# Antibody Fv design against Bacillales acylphosphatase

Target, acylphosphatase from Bacillales: MVRKRIVVHGRVQGVGFRYHVYQQALRLGIHGWVKNLPDGTVEIDAEGPASRMEPFVEAVKKGSPASKVTHLDIRDAEPAGFQQFEIRY

Starting Fv, with heavy (HC) and light (LC) chains each numbered sequentially: VH: QVQLVQSGAEVKKPGASVKVSCKASGYTFTGNVMHWVRQAPGQGLEYMGWIYEDDGSTNYAQKFQGRVTMTRDTSISTVYMEVRRLRSDDTAVYYCATQRGWEFVWGQGTLVTVSS VL: DIVMTQSPSSLSASVGDRVTITCRASQNILKDLHWYQHEPGKAPKLLIYAANKLAGGVTSRFSGSGSGTDFTLTISTLQPEDFATYYCLQNLIVPYTFGGGTKVDIK

The two are predicted to dock like this:
Amino acid sequence: MVRKRIVVHGRVQGVGFRYHVYQQALRLGIHGWVKNLPDGTVEIDAEGPASRMEPFVEAVKKGSPASKVTHLDIRDAEPAGFQQFEIRY
Amino acid sequence: QVQLVQSGAEVKKPGASVKVSCKASGYTFTGNVMHWVRQAPGQGLEYMGWIYEDDGSTNYAQKFQGRVTMTRDTSISTVYMEVRRLRSDDTAVYYCATQRGWEFVWGQGTLVTVSS
Amino acid sequence: DIVMTQSPSSLSASVGDRVTITCRASQNILKDLHWYQHEPGKAPKLLIYAANKLAGGVTSRFSGSGSGTDFTLTISTLQPEDFATYYCLQNLIVPYTFGGGTKVDIK
């Protein structure tokens, strides 16, 4: 189990990006959360097997059809034991 | 704090055009999307579309395709929304809005009256 | 597009009444459902976000509930300033969509 804290930069709010991340997390079995930040970025806290995390991060980089991801800030964290993936506010 | 300030009310005749401005402050203009919504008298809120502030690309609700043009000027942090070939049923208050986190921050509204 | 169906479209009520308004989404929108109060000539005012969270500065007379497709806004004790039109909004799935509104009139 690995945990990644991700801040997504670019044209990522108002474009269905949180829903894209949510669907990818469900598809890949990633737990955690996604949230729009007031500065226009999107924050993700993701936890899952390393083999699933890699494709999850690639799906985040791809983004939703209307989005344009320009940069990810990624850092590792100790597993927190998330049991689901949710959209936070 | 994020603020959106719109241009003043307008009175137009059928067949004319109107261009409403929305000046943004309190955030990085090129990092966001500007949405436009209107409300006709006695009616509900109606979504018109959006413009990306960074490159000016647009997405219009199907009802407004071909009559609405949105543009922006990044040097003054301003978005414009133009409705052409105005009809009496285009009489409405027009709002710009931008998403801050999970909520919209709204402009004060611009009344456009179309009367012969 | 997600269709948001509000009910009722209008209602008449007296000060002090409990008012309940519903909103149904045509597909699952999780908890991404927000309630706005709208008075003519003013910008819409956010009341409830994420289905059940009270927006800053909003009186606790307003509350929300629901998830998935069925959502409810409740005004526990209607006050004179609450006579307005109320809208639900989903802004999870593009294009974002509003309900048709519920006009609350004085009886």
């Amino acid at each position: 189990m690995v945990r990644k804290r991700i801040v997504v930069h670019g044209r990522v709010q108002g474009v269905g990006f949180r829903y894209h991340v949510y669907q990818q997390a469900l598809r890949l079995g990633i737990h955690g959360w996604v949230k729009n930040l007031p500065d226009g970025t999107v924050e993700i806290d993701a936890e899952g097997p390393a083999s699933r995390m890699e494709p999850f991060v690639e799906a985040v980089k791809k983004g939703s059809p209307a989005s344009k991801v320009t940069h990810l800030d990624i850092r590792d964290a100790e597993p927190a034991g998330f049991q689901q993936f949710e959209i936070r506010y | 704090q994020v603020q959106l300030v719109q241009s003043g009310a307008e009175v137009k005749k059928p067949g004319a055009s109107v261009k409403v401005s929305c000046k943004a402050s309190g955030y990085t203009f090129t990092g966001n999307v500007m949405h436009w919504v209107r409300q006709a008298p006695g009616q509900g809120l109606e979504y018109m579309g959006w413009i990306y502030e960074d490159d000016g690309s647009t997405n219009y609700a199907q009802k407004f395709q071909g009559r609405v043009t949105m543009t922006r000027d990044t040097s003054i942090s301003t978005v414009y929304m133009e409705v052409r070939r105005l009809r009496s049923d285009d009489t409405a208050v027009y709002y710009c809005a931008t998403q801050r986190g999970w909520e919209f921050v709204w402009g004060q509204g611009t009344l456009v009256t179309v009367s012969s | 597009d997600i269709v948001m169906t509000q009910s009722p479209s209008s209602l008449s009520a007296s000060v002090g009444d409990r008012v309940t308004i519903t909103c149904r989404a045509s597909q699952n929108i999780l908890k991404d459902l927000h309630w706005y109060q709208h008075e003519p000539g003013k910008a819409p005012k956010l009341l409830i976000y994420a289905a059940n969270k009270l927006a800053g500065g909003v009186t606790s007379r307003f509350s929300g509930s629901g998830s998935g497709t069925d959502f409810t806004l409740t005004i526990s004790t209607l006050q004179p300033e609450d006579f307005a039109t109320y809208y639900c909004l989903q802004n999870l799935i593009v294009p974002y969509t509003f309900g048709g509104g519920t006009k609350v009139d004085i009886k």

All structures and binding outcomes here were computed rather than measured.

Step 1. HC Trp102Ile with LC Ala50Gln gave a large predicted loss against the starting design, which remained the running best. Trp102 in CDR-H3 and Ala50 in CDR-L2 had both rested against target Tyr89. The variant could not be placed reliably, but shrinking one neighbor and enlarging the other may have spoiled that fit.

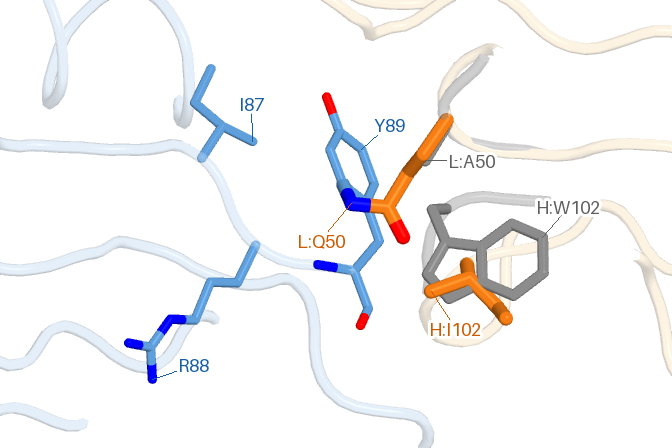
LC Ala50Gln and HC Trp102Ile near target Ile87, Arg88 and Tyr89, with old side chains gray, new ones orange and target residues blue. Throughout, dashed lines are the polar contacts of just the one model drawn; the text follows the consensus of the predictions, so the two can differ.

Step 2. HC Gln99Arg and Gly101Phe were predicted to weaken binding greatly. In CDR-H3, Gln99 had grazed the target near Arg18, and the Gly101 backbone had hydrogen-bonded to target Gln13 and Asn36. No dependable pose emerged, perhaps because of charge repulsion or added bulk.

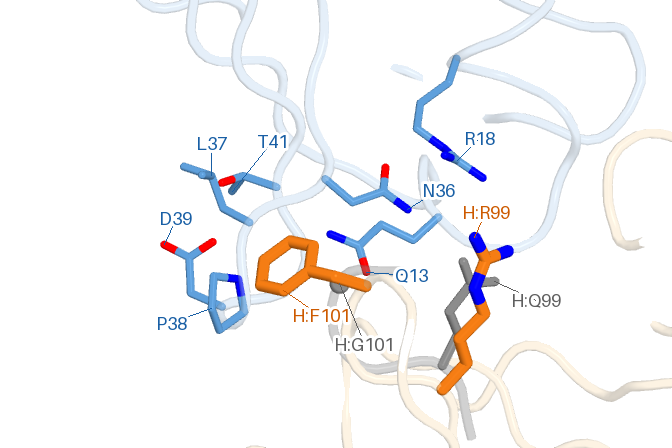
HC Gly101Phe and Gln99Arg, laid onto the earlier pose, near target Gln13, Arg18, Asn36 and Pro38.

Step 3. With LC Asn91Glu and Ile93Val, predicted affinity was higher, and this became the running best. In CDR-L3, position 91 kept its backbone hydrogen bond to Arg18 on a target helix, and Val93 still lay against target Tyr19. LC Leu30 and Leu92 lost contact with target Ile87. The contacts did not explain the gain, though an acid near Arg18 may have been electrostatically favorable.

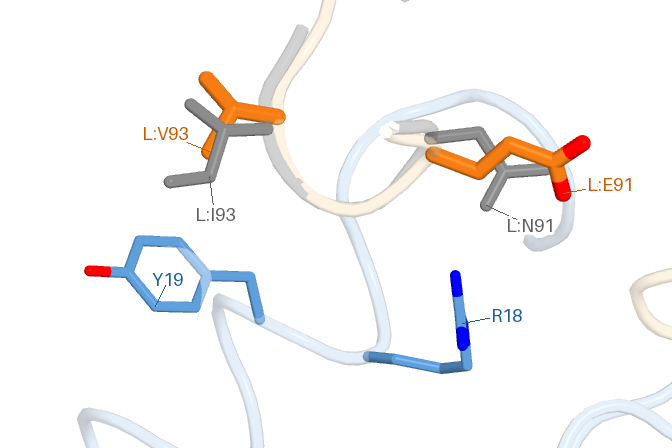
LC Asn91Glu and Ile93Val beside target Arg18 and Tyr19.

Step 4. HC Trp50Ile plus Gln99His badly underperformed in silico, leaving no reliable pose. Trp50 in CDR-H2 had covered target loop residues Arg11 and Val15 and hydrogen-bonded to the Gly14 backbone, whereas Gln99 made only glancing contact. Isoleucine lacks the indole's broad face and hydrogen-bond donor, a plausible contributor.

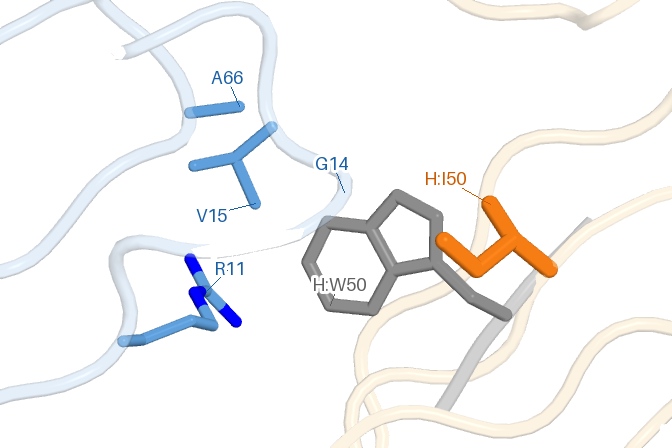
HC Trp50Ile near target Arg11, Gly14, Val15 and Ala66.

Step 5. A large predicted loss followed HC Trp102Thr and LC Leu92Met. The old side chains had lain against target Tyr89 and Tyr19, respectively. Threonine offers far less surface and methionine is more flexible than leucine, but an uncertain pose left the cause open.

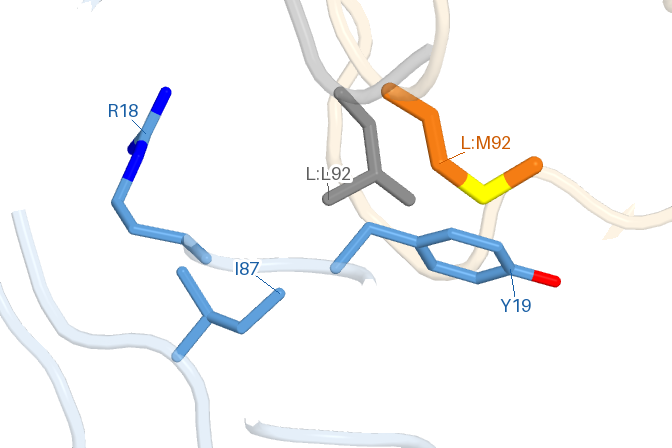
LC Leu92Met near target Arg18, Tyr19 and Ile87.

Step 6. For HC Arg100Ile with LC Lys31Ser, Asp32Trp and Tyr96Thr, predicted affinity was much lower. Arg100 and Lys31 had only brushed the target. However, Asp32 in CDR-L1 had formed a salt bridge with target Arg18 and a hydrogen bond with Tyr89, while Tyr96 had hydrogen-bonded to the target Gly14 backbone. Those two swaps were the likelier culprits, although the variant had no trustworthy pose.

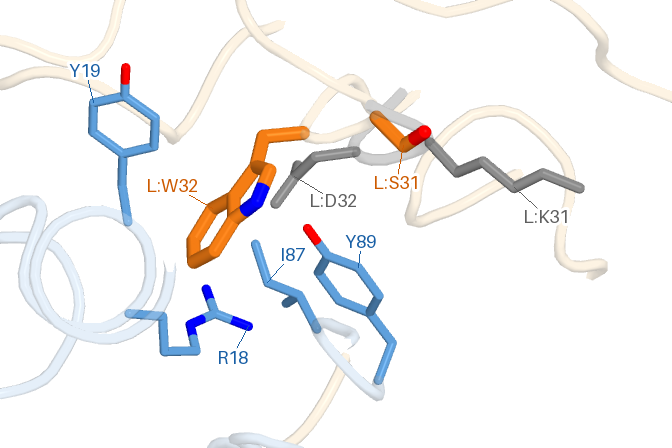
LC Asp32Trp and Lys31Ser near target Arg18, Tyr19, Ile87 and Tyr89.

Step 7. HC Gln99Asn and Gly101Asp underperformed the running best in silico. The shorter Asn99 made no consistent contact. Position 101 gave up its backbone hydrogen bond to target Asn36 and leaned on Pro38, possibly a poor trade for a charged side chain. LC Leu30 regained target Ile87.

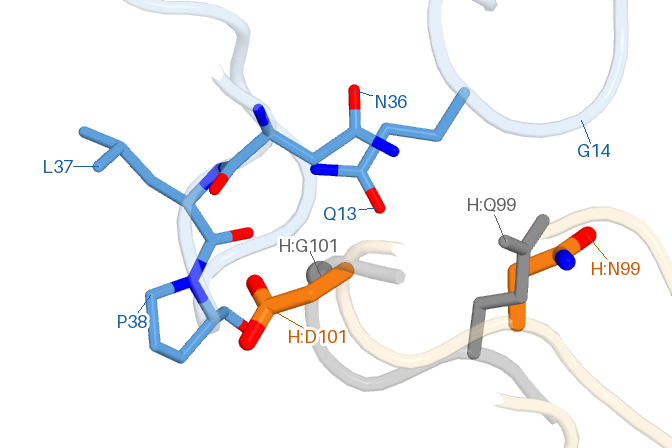
HC Gly101Asp and Gln99Asn near target Gln13, Gly14, Asn36 and Pro38.

Step 8. HC Asp55Ser, Ser57Gln and Gly101Asp, with LC Glu91Ile, were predicted to weaken binding. Target Arg11 lost its salt bridge to Asp55 and hydrogen bond to Ser57, though HC Asp54 stepped in with a salt bridge. Ile91 retained the backbone bond to target Arg18. Asp101 kept the bond to target Asn36 this time, so breaking it was not a general explanation for the Asp101 variants. Removing acids near the target arginines may have contributed.

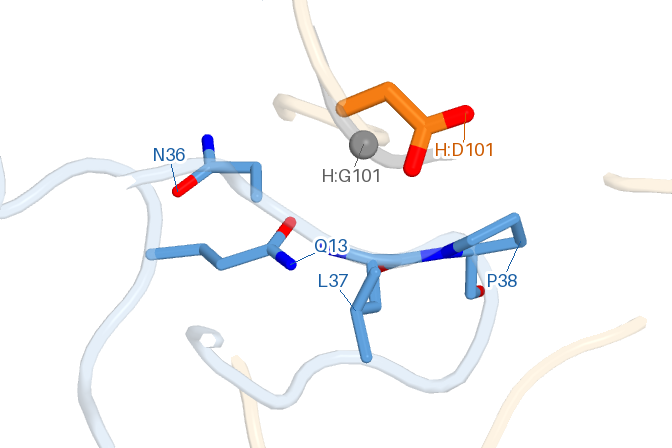
HC Gly101Asp near target Gln13, Asn36, Leu37 and Pro38.

Step 9. HC Val33Tyr, Trp50Glu and Tyr52Arg, with LC Lys31Met, produced a large predicted loss and no dependable pose. Val33 and Lys31 had been marginal contacts, but Trp50 and Tyr52 had both lain against target Arg11. Removing these rings and putting a positive charge near that arginine were plausible causes.

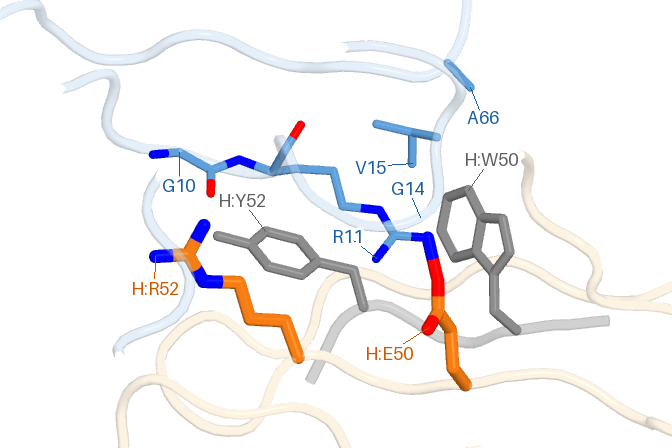
HC Tyr52Arg and Trp50Glu near target Arg11, Gly14 and Val15.

Step 10. LC Leu30Met and Asp32Tyr fell far short of the running best in silico. Met30 kept target Tyr22 and added Tyr19. Tyr32 lay against target Ile87 and Tyr89 and hydrogen-bonded to the Ile87 backbone, but the aspartate's bonds to Arg18 and Tyr89 were gone. LC Glu91 traded its backbone bond to Arg18 for a salt bridge. The extra packing apparently could not replace what Asp32 had supplied.

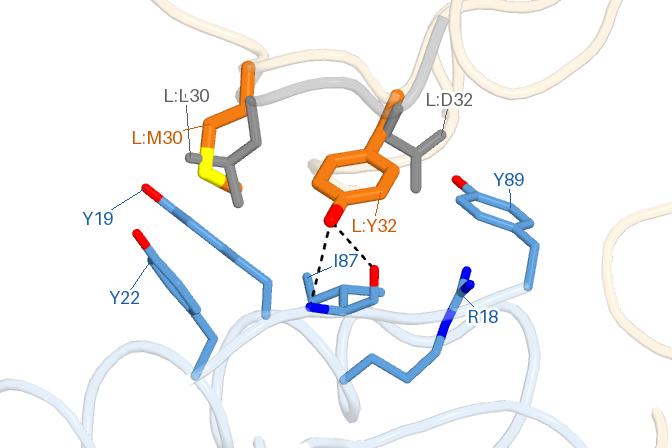
LC Asp32Tyr and Leu30Met near target Arg18, Tyr19, Tyr22, Ile87 and Tyr89.

Step 11. Predicted affinity was much lower with HC His35Leu and LC Lys31Arg, Ala50Val and Tyr96Phe. Leu35 lost a faint contact with target Gly14, while Arg31 and Val50 met target Tyr89 much as their predecessors had. Phe96 still touched Gly14 but lacked the hydroxyl to bond with its backbone. Elsewhere, HC Gly101 lost target Asn36, HC Trp50 lost Val15 and LC Tyr49 lost Tyr89. Despite some new packing, this suggested a widely disturbed fit.

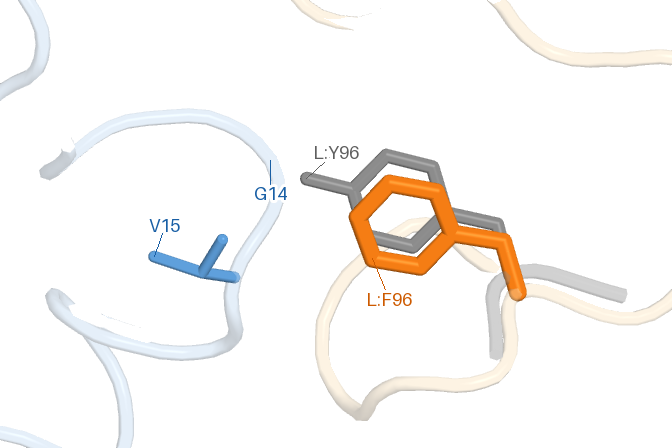
LC Tyr96Phe beside target Gly14 and Val15.

Step 12. HC Tyr52Trp and Asp55Tyr, with LC Leu92Asp and Tyr96Gln, were predicted to weaken binding severely. The swaps removed an acid paired with target Arg11, enlarged the ring beside it, put a charge where leucine had met target Tyr19, and took away the ring on Gly14. With no reliable pose, their effects could not be separated.

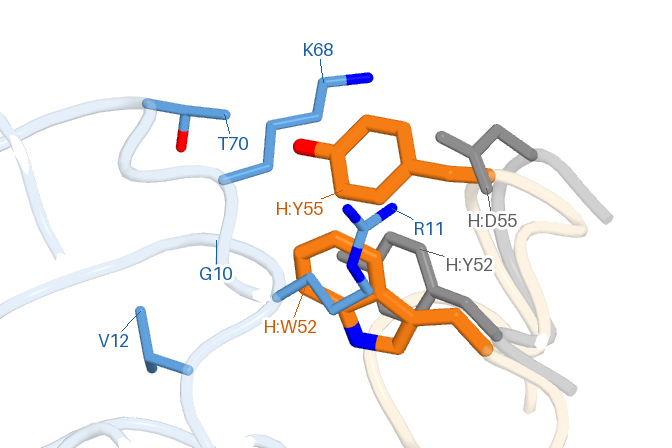
HC Tyr52Trp and Asp55Tyr, laid onto the earlier pose, near target Gly10, Arg11 and Lys68.

Step 13. HC Trp50Ile, Arg100Thr and Trp102Tyr, with LC Asp32Glu, gave a large predicted loss and an uncertain pose. Arg100 had only grazed target Pro38, and Tyr102 remained aromatic. More suspect were the repeated removal of Trp50 and the longer acid at 32, which might not have suited the spacing of target Arg18 and Tyr89.

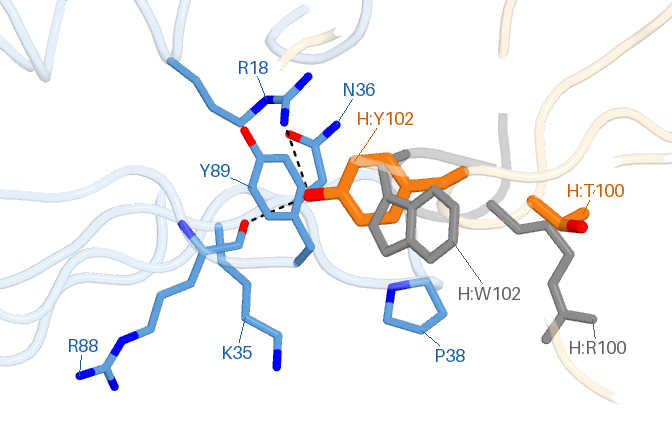
HC Trp102Tyr and Arg100Thr near target Arg18, Asn36, Pro38 and Tyr89.

Step 14. HC Tyr52Asp and Asp54Asn gave a predicted gain and were carried forward as the running best. Asp52 stayed against target Arg11 and added a salt bridge, the likeliest source of the gain, since position 54 had no consistent contact before or after. HC Val33 also settled against Arg11 and HC Arg100 bonded to the target Pro38 backbone, while HC Ser57 lost its bond to Arg11.

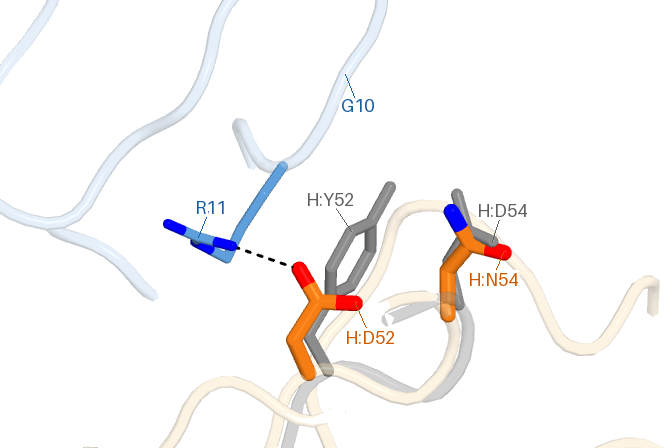
HC Tyr52Asp and Asp54Asn near target Gly10 and Arg11.

Step 15. With HC Gly31Tyr and LC Tyr49Trp, predicted affinity was far lower. Tyr31 in CDR-H1 reached target Gly10, where glycine had made no lasting contact, and framework Trp49 lay against target Tyr89 as tyrosine had. These contacts did not account for the loss.

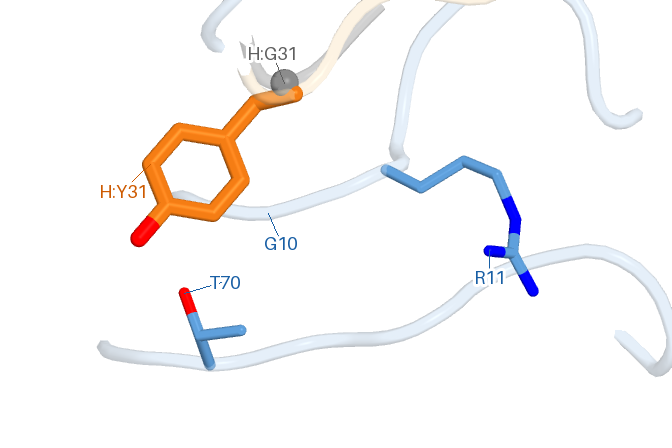
HC Gly31Tyr near target Gly10, Arg11 and Thr70.

Step 16. HC Ser57Ala and Trp102Tyr, with LC Val94Pro and Tyr96Trp, outperformed in silico and became the running best. Pro94 extended the contact with target Val15 to Gly16, and may have stiffened CDR-L3. LC Glu91 exchanged its backbone bond to target Arg18 for a salt bridge, and LC Leu92 regained Ile87. Meanwhile Ala57 still only brushed target Arg11, Tyr102 loosened from Tyr89, Trp96 left Gly14, and HC Gly101 lost its bond to Asn36. No swap could be credited alone, but Tyr102, also present in step 13, was tolerated here.

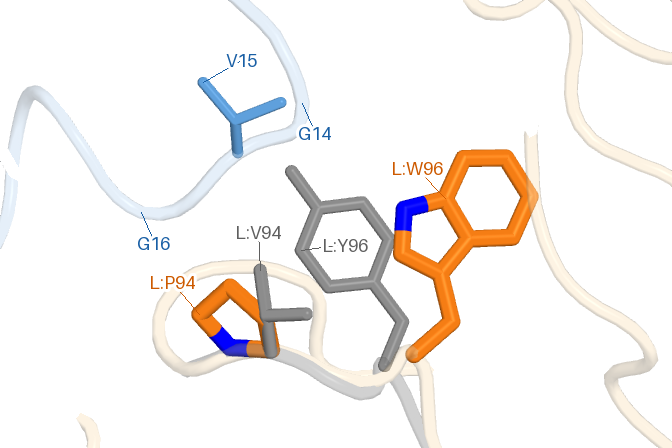
LC Val94Pro and Tyr96Trp near target Gly14, Val15 and Gly16.

Step 17. HC Tyr102Gln with LC Leu30Phe, Lys53Leu and Leu92Pro brought a large predicted loss. Gln102 moved closer to target Tyr89 and Phe30 added Tyr19, but Leu53 and LC Tyr49 fell away from Tyr89. Pro92 bonded backbone to backbone with target Gly16, giving up leucine's packing on Tyr19 and Ile87, while LC Pro94 shifted from Gly16 toward Gly14. Lost hydrophobic cover and a reshaped CDR-L3 may have outweighed the additions.

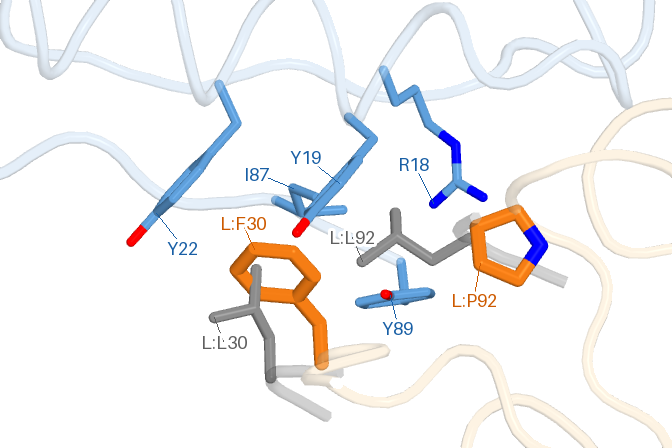
LC Leu92Pro and Leu30Phe near target Arg18, Tyr19, Tyr22, Ile87 and Tyr89.

The best design overall came from step 16 and combined the swaps of steps 3, 14 and 16. Its modelled interface was confident, and its predicted affinity was far higher than at the start.

Final Fv: VH: QVQLVQSGAEVKKPGASVKVSCKASGYTFTGNVMHWVRQAPGQGLEYMGWIDENDGATNYAQKFQGRVTMTRDTSISTVYMEVRRLRSDDTAVYYCATQRGYEFVWGQGTLVTVSS VL: DIVMTQSPSSLSASVGDRVTITCRASQNILKDLHWYQHEPGKAPKLLIYAANKLAGGVTSRFSGSGSGTDFTLTISTLQPEDFATYYCLQELVPPWTFGGGTKVDIK

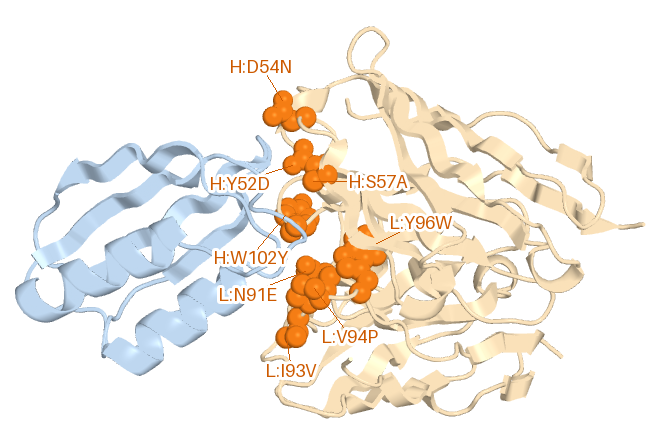
The final complex, with the target pale blue, the binder pale orange and side chains that differ from the start as orange spheres.

The predictions favored acids facing the target's arginines: HC Asp52 and Asp55 at Arg11, with Asp55 also reaching Lys68, and LC Asp32 and Glu91 at Arg18. Along the target loop from Arg11 to Gly16, they favored the broad ring of HC Trp50, a compact LC Pro94, and glycine at HC 101 bonding through its backbone to Gln13. Aliphatic LC Leu30, Leu92 and Val93 covered target Tyr19, Tyr22 and Ile87, while LC Asp32, Tyr49, Ala50 and Lys53 surrounded Tyr89.

Variants that replaced HC Trp50, HC Gly101, LC Asp32 or LC Leu92, or made HC 102 or LC 96 non-aromatic, all fared worse in silico. Every swap came with others, so these were tentative cautions. Overall, the predictions favored matched charges and a close fit, and added bulk often failed to help even when it made new contacts.